# Sixty-seven residues against an Immunity protein 30 domain: a minibinder and its mutants

The target is an Immunity protein 30 domain-containing protein from Prevotellaceae.

Target sequence: MDKIAEIKKEIEIIDTVDDSNISDLEALCEDIIELNNEGWDTAILMDPLFRILEKNPEFDFGMPGQIVHTLEKYYKKGLEQELFKSLNRKPTFYTLWMLNRIINGTSDSKEKECYLEMLRNILQMEIPDYLKEQTQYLINLYL

Starting minibinder: SDDDPNLTPFEKHAKRSDEGIIEYLRQQVKAKGSPKLEKLYQELAEAFKAGNAMKAYLALISELKRQ

In silico complex, binder last:
Amino acid sequence: MDKIAEIKKEIEIIDTVDDSNISDLEALCEDIIELNNEGWDTAILMDPLFRILEKNPEFDFGMPGQIVHTLEKYYKKGLEQELFKSLNRKPTFYTLWMLNRIINGTSDSKEKECYLEMLRNILQMEIPDYLKEQTQYLINLYL
Amino acid sequence: SDDDPNLTPFEKHAKRSDEGIIEYLRQQVKAKGSPKLEKLYQELAEAFKAGNAMKAYLALISELKRQ
């Protein structure tokens, strides 16, 4: 079993993140970054990381924390597509924060409007009030 | 300069994006003049340095909406 497949399985078995396993998860993220720096194609590892965020919507991973930091290494290398899939499944504080960072870094007006429309669509989803408030606040930054 | 040579272009932009959010919150808190909002903003600023700002951010934007 190659290193990437092994890491994928190790992440996939994590459901609840807490103080007992956050360091192990962060170590796996460091392994991903190292393999990516060595030139390995690690993009398949994005999906299980997004699912960690989705399964742990109230856990404070940091600002933004190692999971988000690792995912953002894929900016313009598949990140946007996987982020949209994650947001369509289940918006979270961190995936909304990531979307906003991408919007803020986007200069093309058509591309930026596409992301802003995603924020407006999220506002219409069945999500907790605290996420509706975050989403509305993010929309307001661009008025 | 705020150019850290260890940051990618996106990471530099993302840092500016976060700083922009914090500054926008500061302006709104100042405009309201509420001691409660000022306390929540200070808690956010400290939590941001500590790297655990999620709950402080959400508490502040919820209180801003309520006022």

Every structure and binding outcome here is a prediction drawn from a modelled interface, and none is measured.

## His13Tyr and Leu25His

Q: How does the binder fare with His13Tyr and Leu25His together in helix 1?

A: It ranks far lower, so the start remains the working design. Binder His13 hydrogen-bonds to target Asn104 and Gly105, while binder Leu25 rests against target Tyr137. The mutant cannot be placed reliably on the target, and neither substitution can be blamed alone.

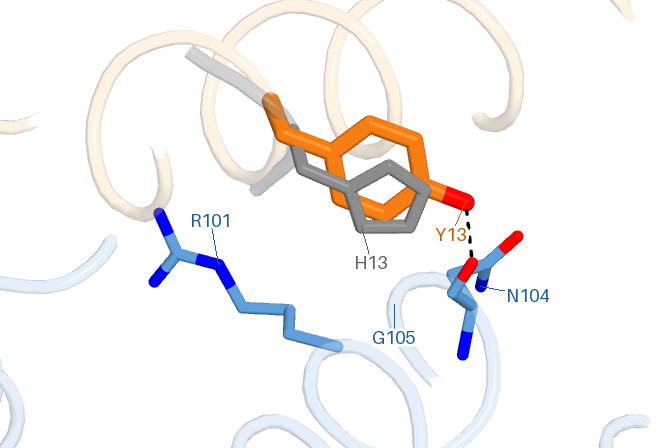
His13Tyr, with the old side chain gray, the new one orange, and target Arg101, Asn104 and Gly105 blue. Dashes in these pictures mark polar contacts in a single prediction; some don't hold up in repeat predictions, and the text doesn't count them.

## Asn52Ser

Q: What does Asn52Ser do in the loop before the binder's third helix?

A: The modelled interface improves. Asparagine only grazes target Asp60 and Gly62, whereas serine hydrogen-bonds to Asp60. A short hydroxyl side chain probably suits that carboxylate, although binder Ser62 loses its bond to target Glu133. Ser52 joins the working design.

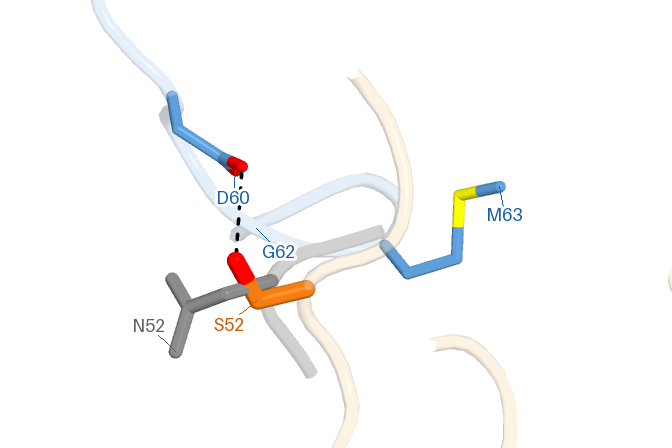
Asn52Ser beside target Asp60, Gly62 and Met63.

## Asp18Ile

Q: What happens when Asp18Ile makes a helix 1 position hydrophobic?

A: The mutant ranks far worse and is dropped. Aspartate hydrogen-bonds to target Trp97 and forms a salt bridge with target Arg101. Isoleucine can do neither, which may explain why no dependable binding arrangement emerges.

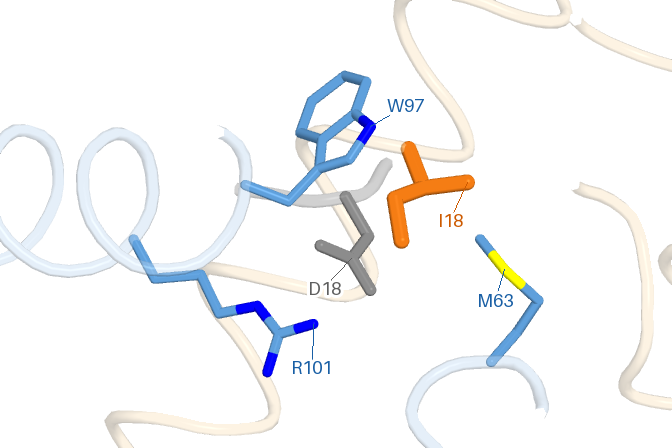
Asp18Ile with target Met63, Trp97 and Arg101.

## Leu25Met

Q: How does Leu25Met, also in helix 1, compare?

A: The ranking hardly moves, and Leu25 stays. Both side chains lie against target Tyr137, suggesting that either medium-sized hydrophobic residue can cover this ring.

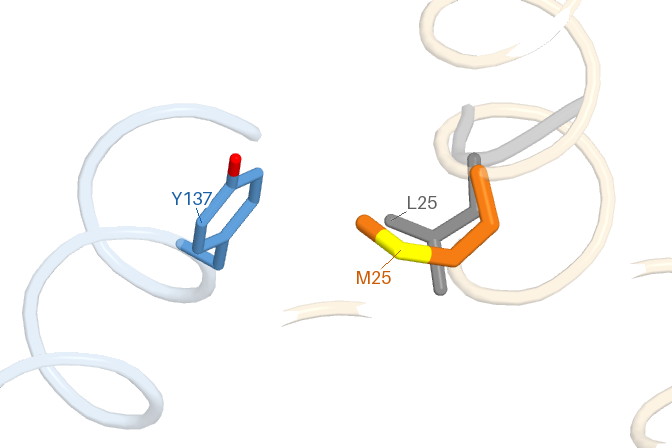
Leu25Met next to target Tyr137.

## Gly51Leu and Leu58Arg

Q: What comes of pairing Gly51Leu in the loop with Leu58Arg in helix 3?

A: The pair is far inferior by the score and is set aside. Binder Gly51 shares a backbone hydrogen bond with target Met63, and binder Leu58 nestles against target Phe93 and Tyr130. A charge may suit those rings poorly, but the mutant's placement is uncertain and the two effects cannot be separated.

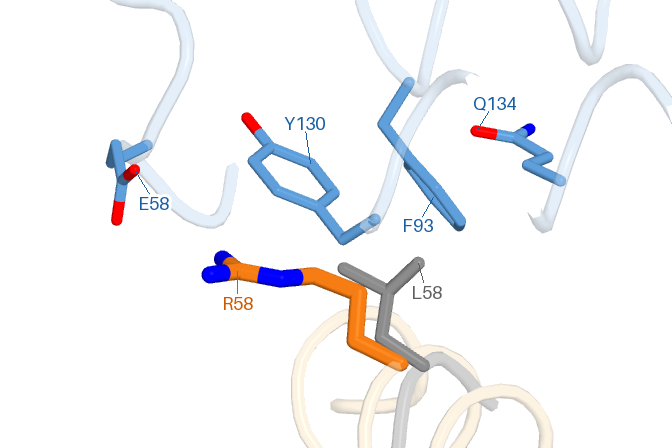
Leu58Arg with target Glu58, Phe93, Tyr130 and Gln134.

## Ser62Lys

Q: What does a positive charge from Ser62Lys do in helix 3?

A: The mutant ranks about level, so Ser62 remains. Lysine could in principle pair with target Glu133, but like serine it only brushes that residue. A new contact between binder Phe48 and target Trp97 brings no evident benefit.

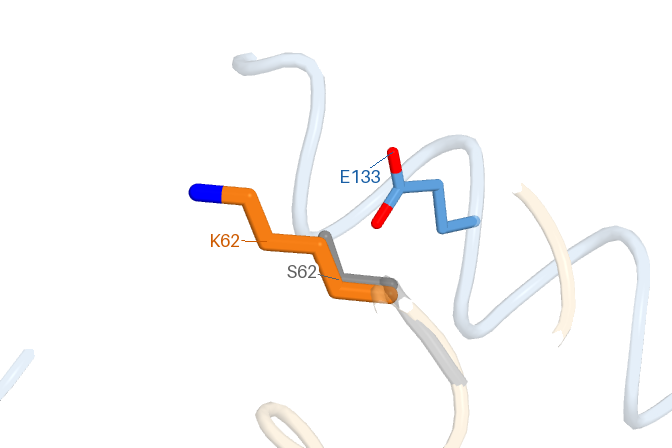
Ser62Lys near target Glu133.

## Ala53Tyr

Q: How does the complex respond to Ala53Tyr, early in helix 3?

A: Its predicted stability is essentially unchanged, and Ala53 is kept. Tyrosine preserves the contact with target Met63 and adds packing and a hydrogen bond to target Trp97. However, binder Phe48 loses touch with target Met63, so gain and loss may cancel.

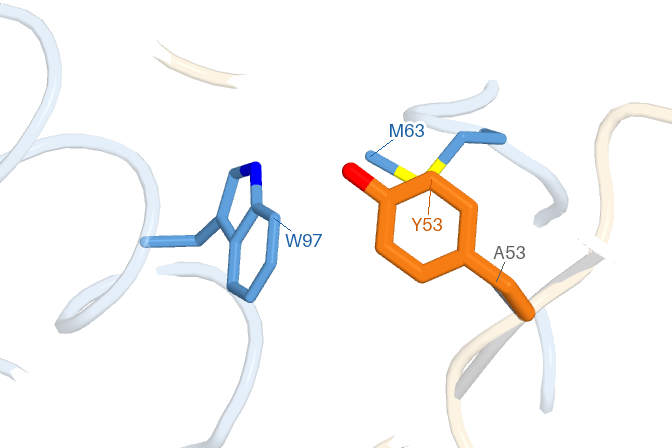
Ala53Tyr alongside target Met63 and Trp97.

## Ala14Tyr

Q: And the same exchange in helix 1, Ala14Tyr?

A: The modelled interface deteriorates sharply, so Ala14 stays. Alanine sits against target Arg101. Tyrosine also reaches target Glu72, while binder Phe10 loses its own contact there. The larger ring plausibly crowds a well-placed neighbour.

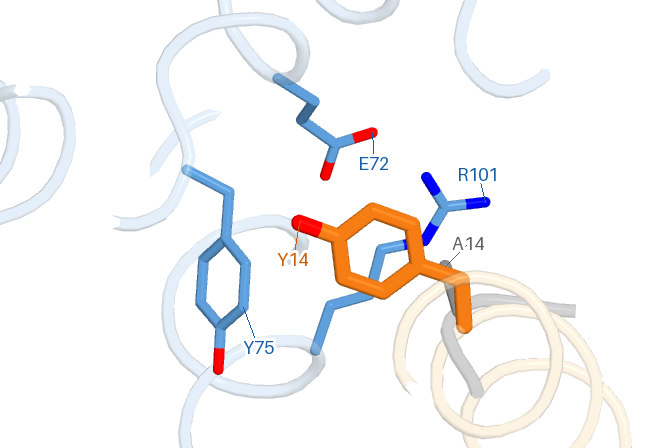
Ala14Tyr with target Glu72, Tyr75 and Arg101.

## Phe48Val

Q: Where does Phe48Val, in helix 2, rank?

A: It ranks lower, and the working design keeps Phe48. Phenylalanine leans on target Met63, which valine scarcely reaches. Covering that methionine seems to need the longer hydrophobic side chain.

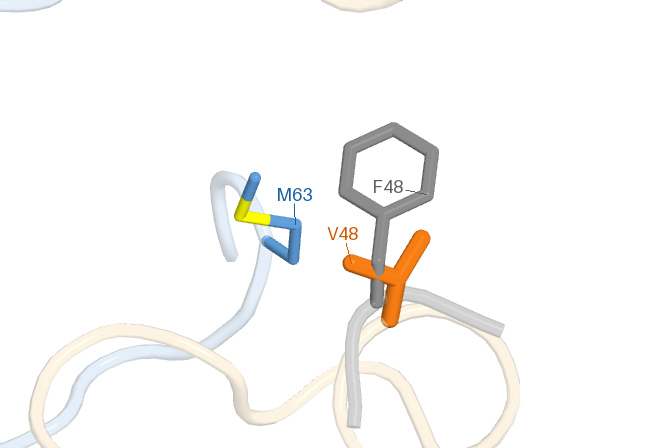
Phe48Val beside target Met63.

## Ile61Phe

Q: What follows when Ile61Phe puts a ring into helix 3?

A: It is predicted to destabilize the complex greatly and is not kept. Both side chains touch target Glu133, Gln134 and Tyr137, though binder Tyr24 loses contact with target Asn140. The ring may fit awkwardly, but the contacts do not explain so large a drop.

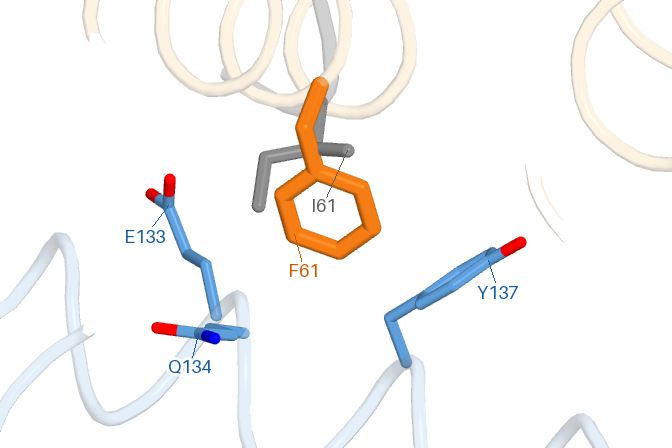
Ile61Phe with target Glu133, Gln134 and Tyr137.

## Tyr57Phe

Q: What is the effect of Tyr57Phe, which removes a hydroxyl in helix 3?

A: The mutant ranks higher and becomes the working design. The ring still meets target Phe93 and Trp97, and trades target Gln134 for Tyr137. These aromatic surroundings probably favor a less polar ring. Elsewhere, binder Gln28 and Ser62 regain hydrogen bonds to target Tyr137 and Glu133 respectively, while binder Tyr24 and Leu64 lose contacts with target Asn140 and Tyr137.

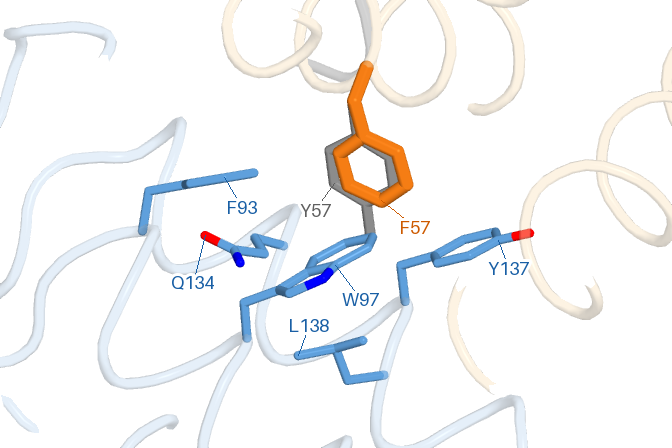
Tyr57Phe among target Phe93, Trp97, Gln134 and Tyr137.

## Asp18Tyr

Q: How does Asp18Tyr fare in helix 1?

A: It ranks far lower, and Asp18 remains. As with isoleucine, the model yields no trustworthy complex. Tyrosine can hydrogen-bond, but it lacks aspartate's compact shape and negative charge, which appear to matter beside target Trp97 and Arg101.

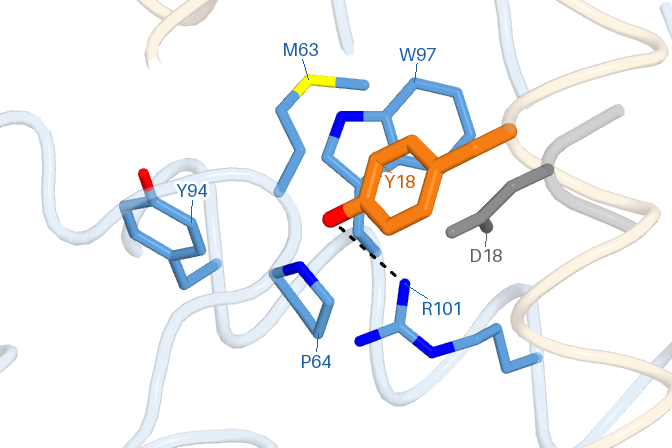
Asp18Tyr with target Met63, Tyr94, Trp97 and Arg101.

## His13Gln and Gly51Asn

Q: What do His13Gln in helix 1 and Gly51Asn in the loop do together?

A: They are predicted to stabilize the complex, and both are carried forward. Binder Gln13 still hydrogen-bonds to target Asn104 and touches target Gly105, but gives up histidine's bonds to their backbone. Binder Asn51 keeps the backbone bond to target Met63, adds a further bond to that backbone, and lies against target Gly62 and Met63. The closer loop fit could explain the gain, but neither substitution is tested alone.

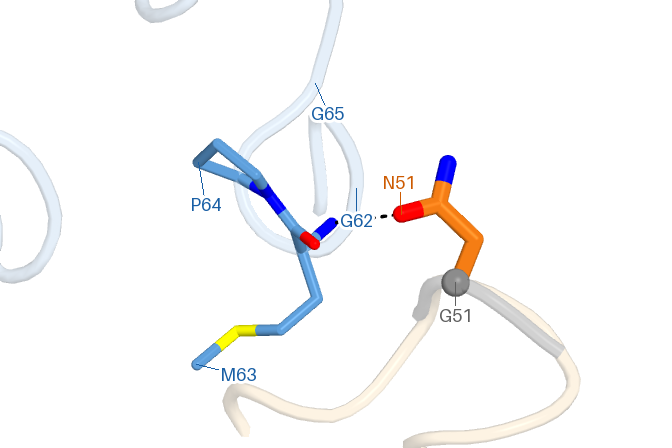
Gly51Asn along target Gly62, Met63, Pro64 and Gly65.

## Leu58Lys

Q: What does Leu58Lys do in helix 3?

A: The mutant ranks much worse, so Leu58 is retained. Lysine forms a salt bridge with target Glu58 and still touches target Tyr130, but leaves target Phe93. Contacts also shift along helix 1, where binder Gln13 and Ser17 gain hydrogen bonds while binder Phe10 loses target Arg101 and Ile102. The new polar contacts apparently cannot repay the lost packing.

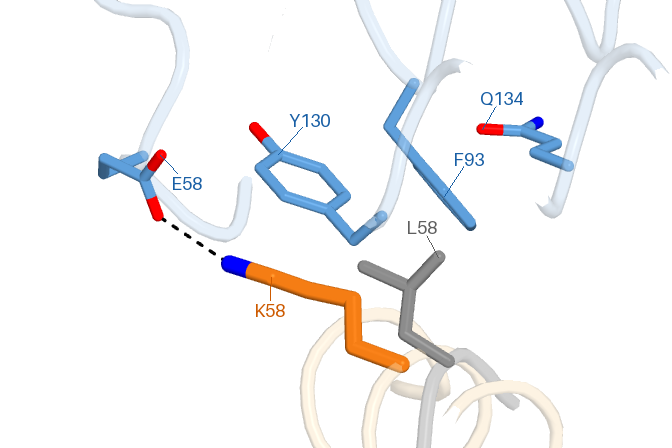
Leu58Lys among target Glu58, Phe93, Tyr130 and Gln134.

## Gln28Leu and Ala53Trp

Q: How does Gln28Leu in helix 1 combine with Ala53Trp in helix 3?

A: The combination is inferior by the score, and neither is adopted. Binder Leu28 loses glutamine's hydrogen bond to target Tyr137 and finds no lasting partner. Binder Trp53 reaches target Trp97, but binder Phe48 parts from target Met63, and binder Asn51 loses some of its loop contacts. Binder Glu11 also sits near the like-charged target Glu72. Either substitution, or both, could be responsible.

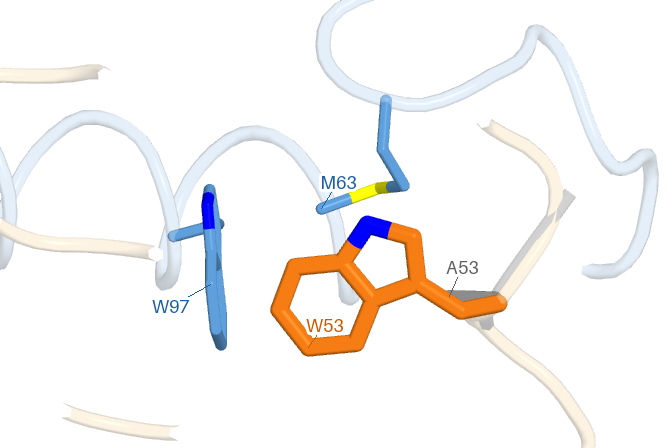
Ala53Trp next to target Met63 and Trp97.

## Leu25Trp

Q: What happens with Leu25Trp in helix 1?

A: The modelled interface deteriorates greatly, and Leu25 stays. Tryptophan still contacts target Tyr137, but binder Gln28 and Gln13 lose their hydrogen bonds to target Tyr137 and Asn104. Binder Ile61 shifts from target Gln134 to Glu133, which also gains a salt bridge with binder Lys65. Since methionine is tolerated here, tryptophan's bulk is the likely problem.

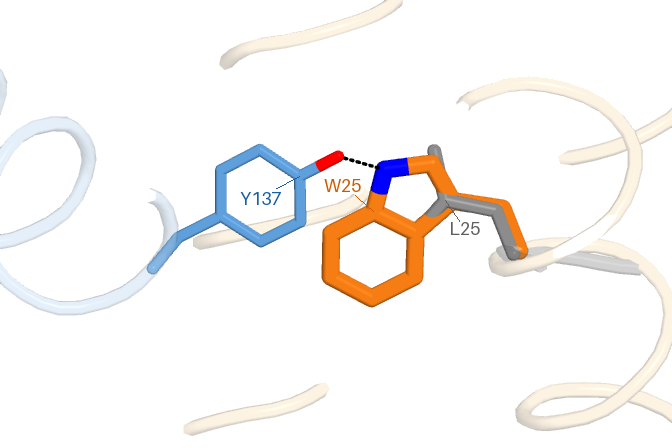
Leu25Trp beside target Tyr137.

## The design with His13Gln, Gly51Asn, Asn52Ser and Tyr57Phe

The best design of the series carries these four substitutions. It ranks far higher than the start, and its interface is predicted with confidence.

Final sequence: SDDDPNLTPFEKQAKRSDEGIIEYLRQQVKAKGSPKLEKLYQELAEAFKANSAMKAFLALISELKRQ

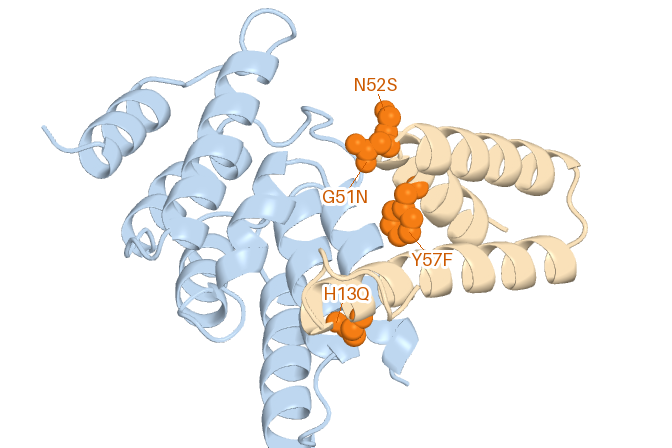
The final complex, with the target pale blue, the binder pale orange, and side chains that differ from the start as orange spheres.

## What this target wants from a binder

On binder helix 1, the predictions favor a compact acid, Asp18, facing target Trp97 and Arg101. They also favor a small residue at binder position 14 and leucine or methionine at 25. Binder Phe10 and Ile21 add packing, though neither is varied.

Around target Asp60 to Met63, the predictions favor hydrogen bonds from the binder's loop: Ser52, and Asn51 as tested alongside Gln13. Binder Phe48 supplies the hydrophobic reach to target Met63.

On binder helix 3, they favor nonpolar Phe57, Leu58 and Ile61 against the target's aromatic surface of Phe93, Trp97, Tyr130 and Tyr137.

The binder changes to avoid, by these predictions, are losing the acid at 18, placing large rings at 14, 25 or 61, shrinking 48, and putting a positive charge at 58. An added contact is best judged together with the contacts it displaces.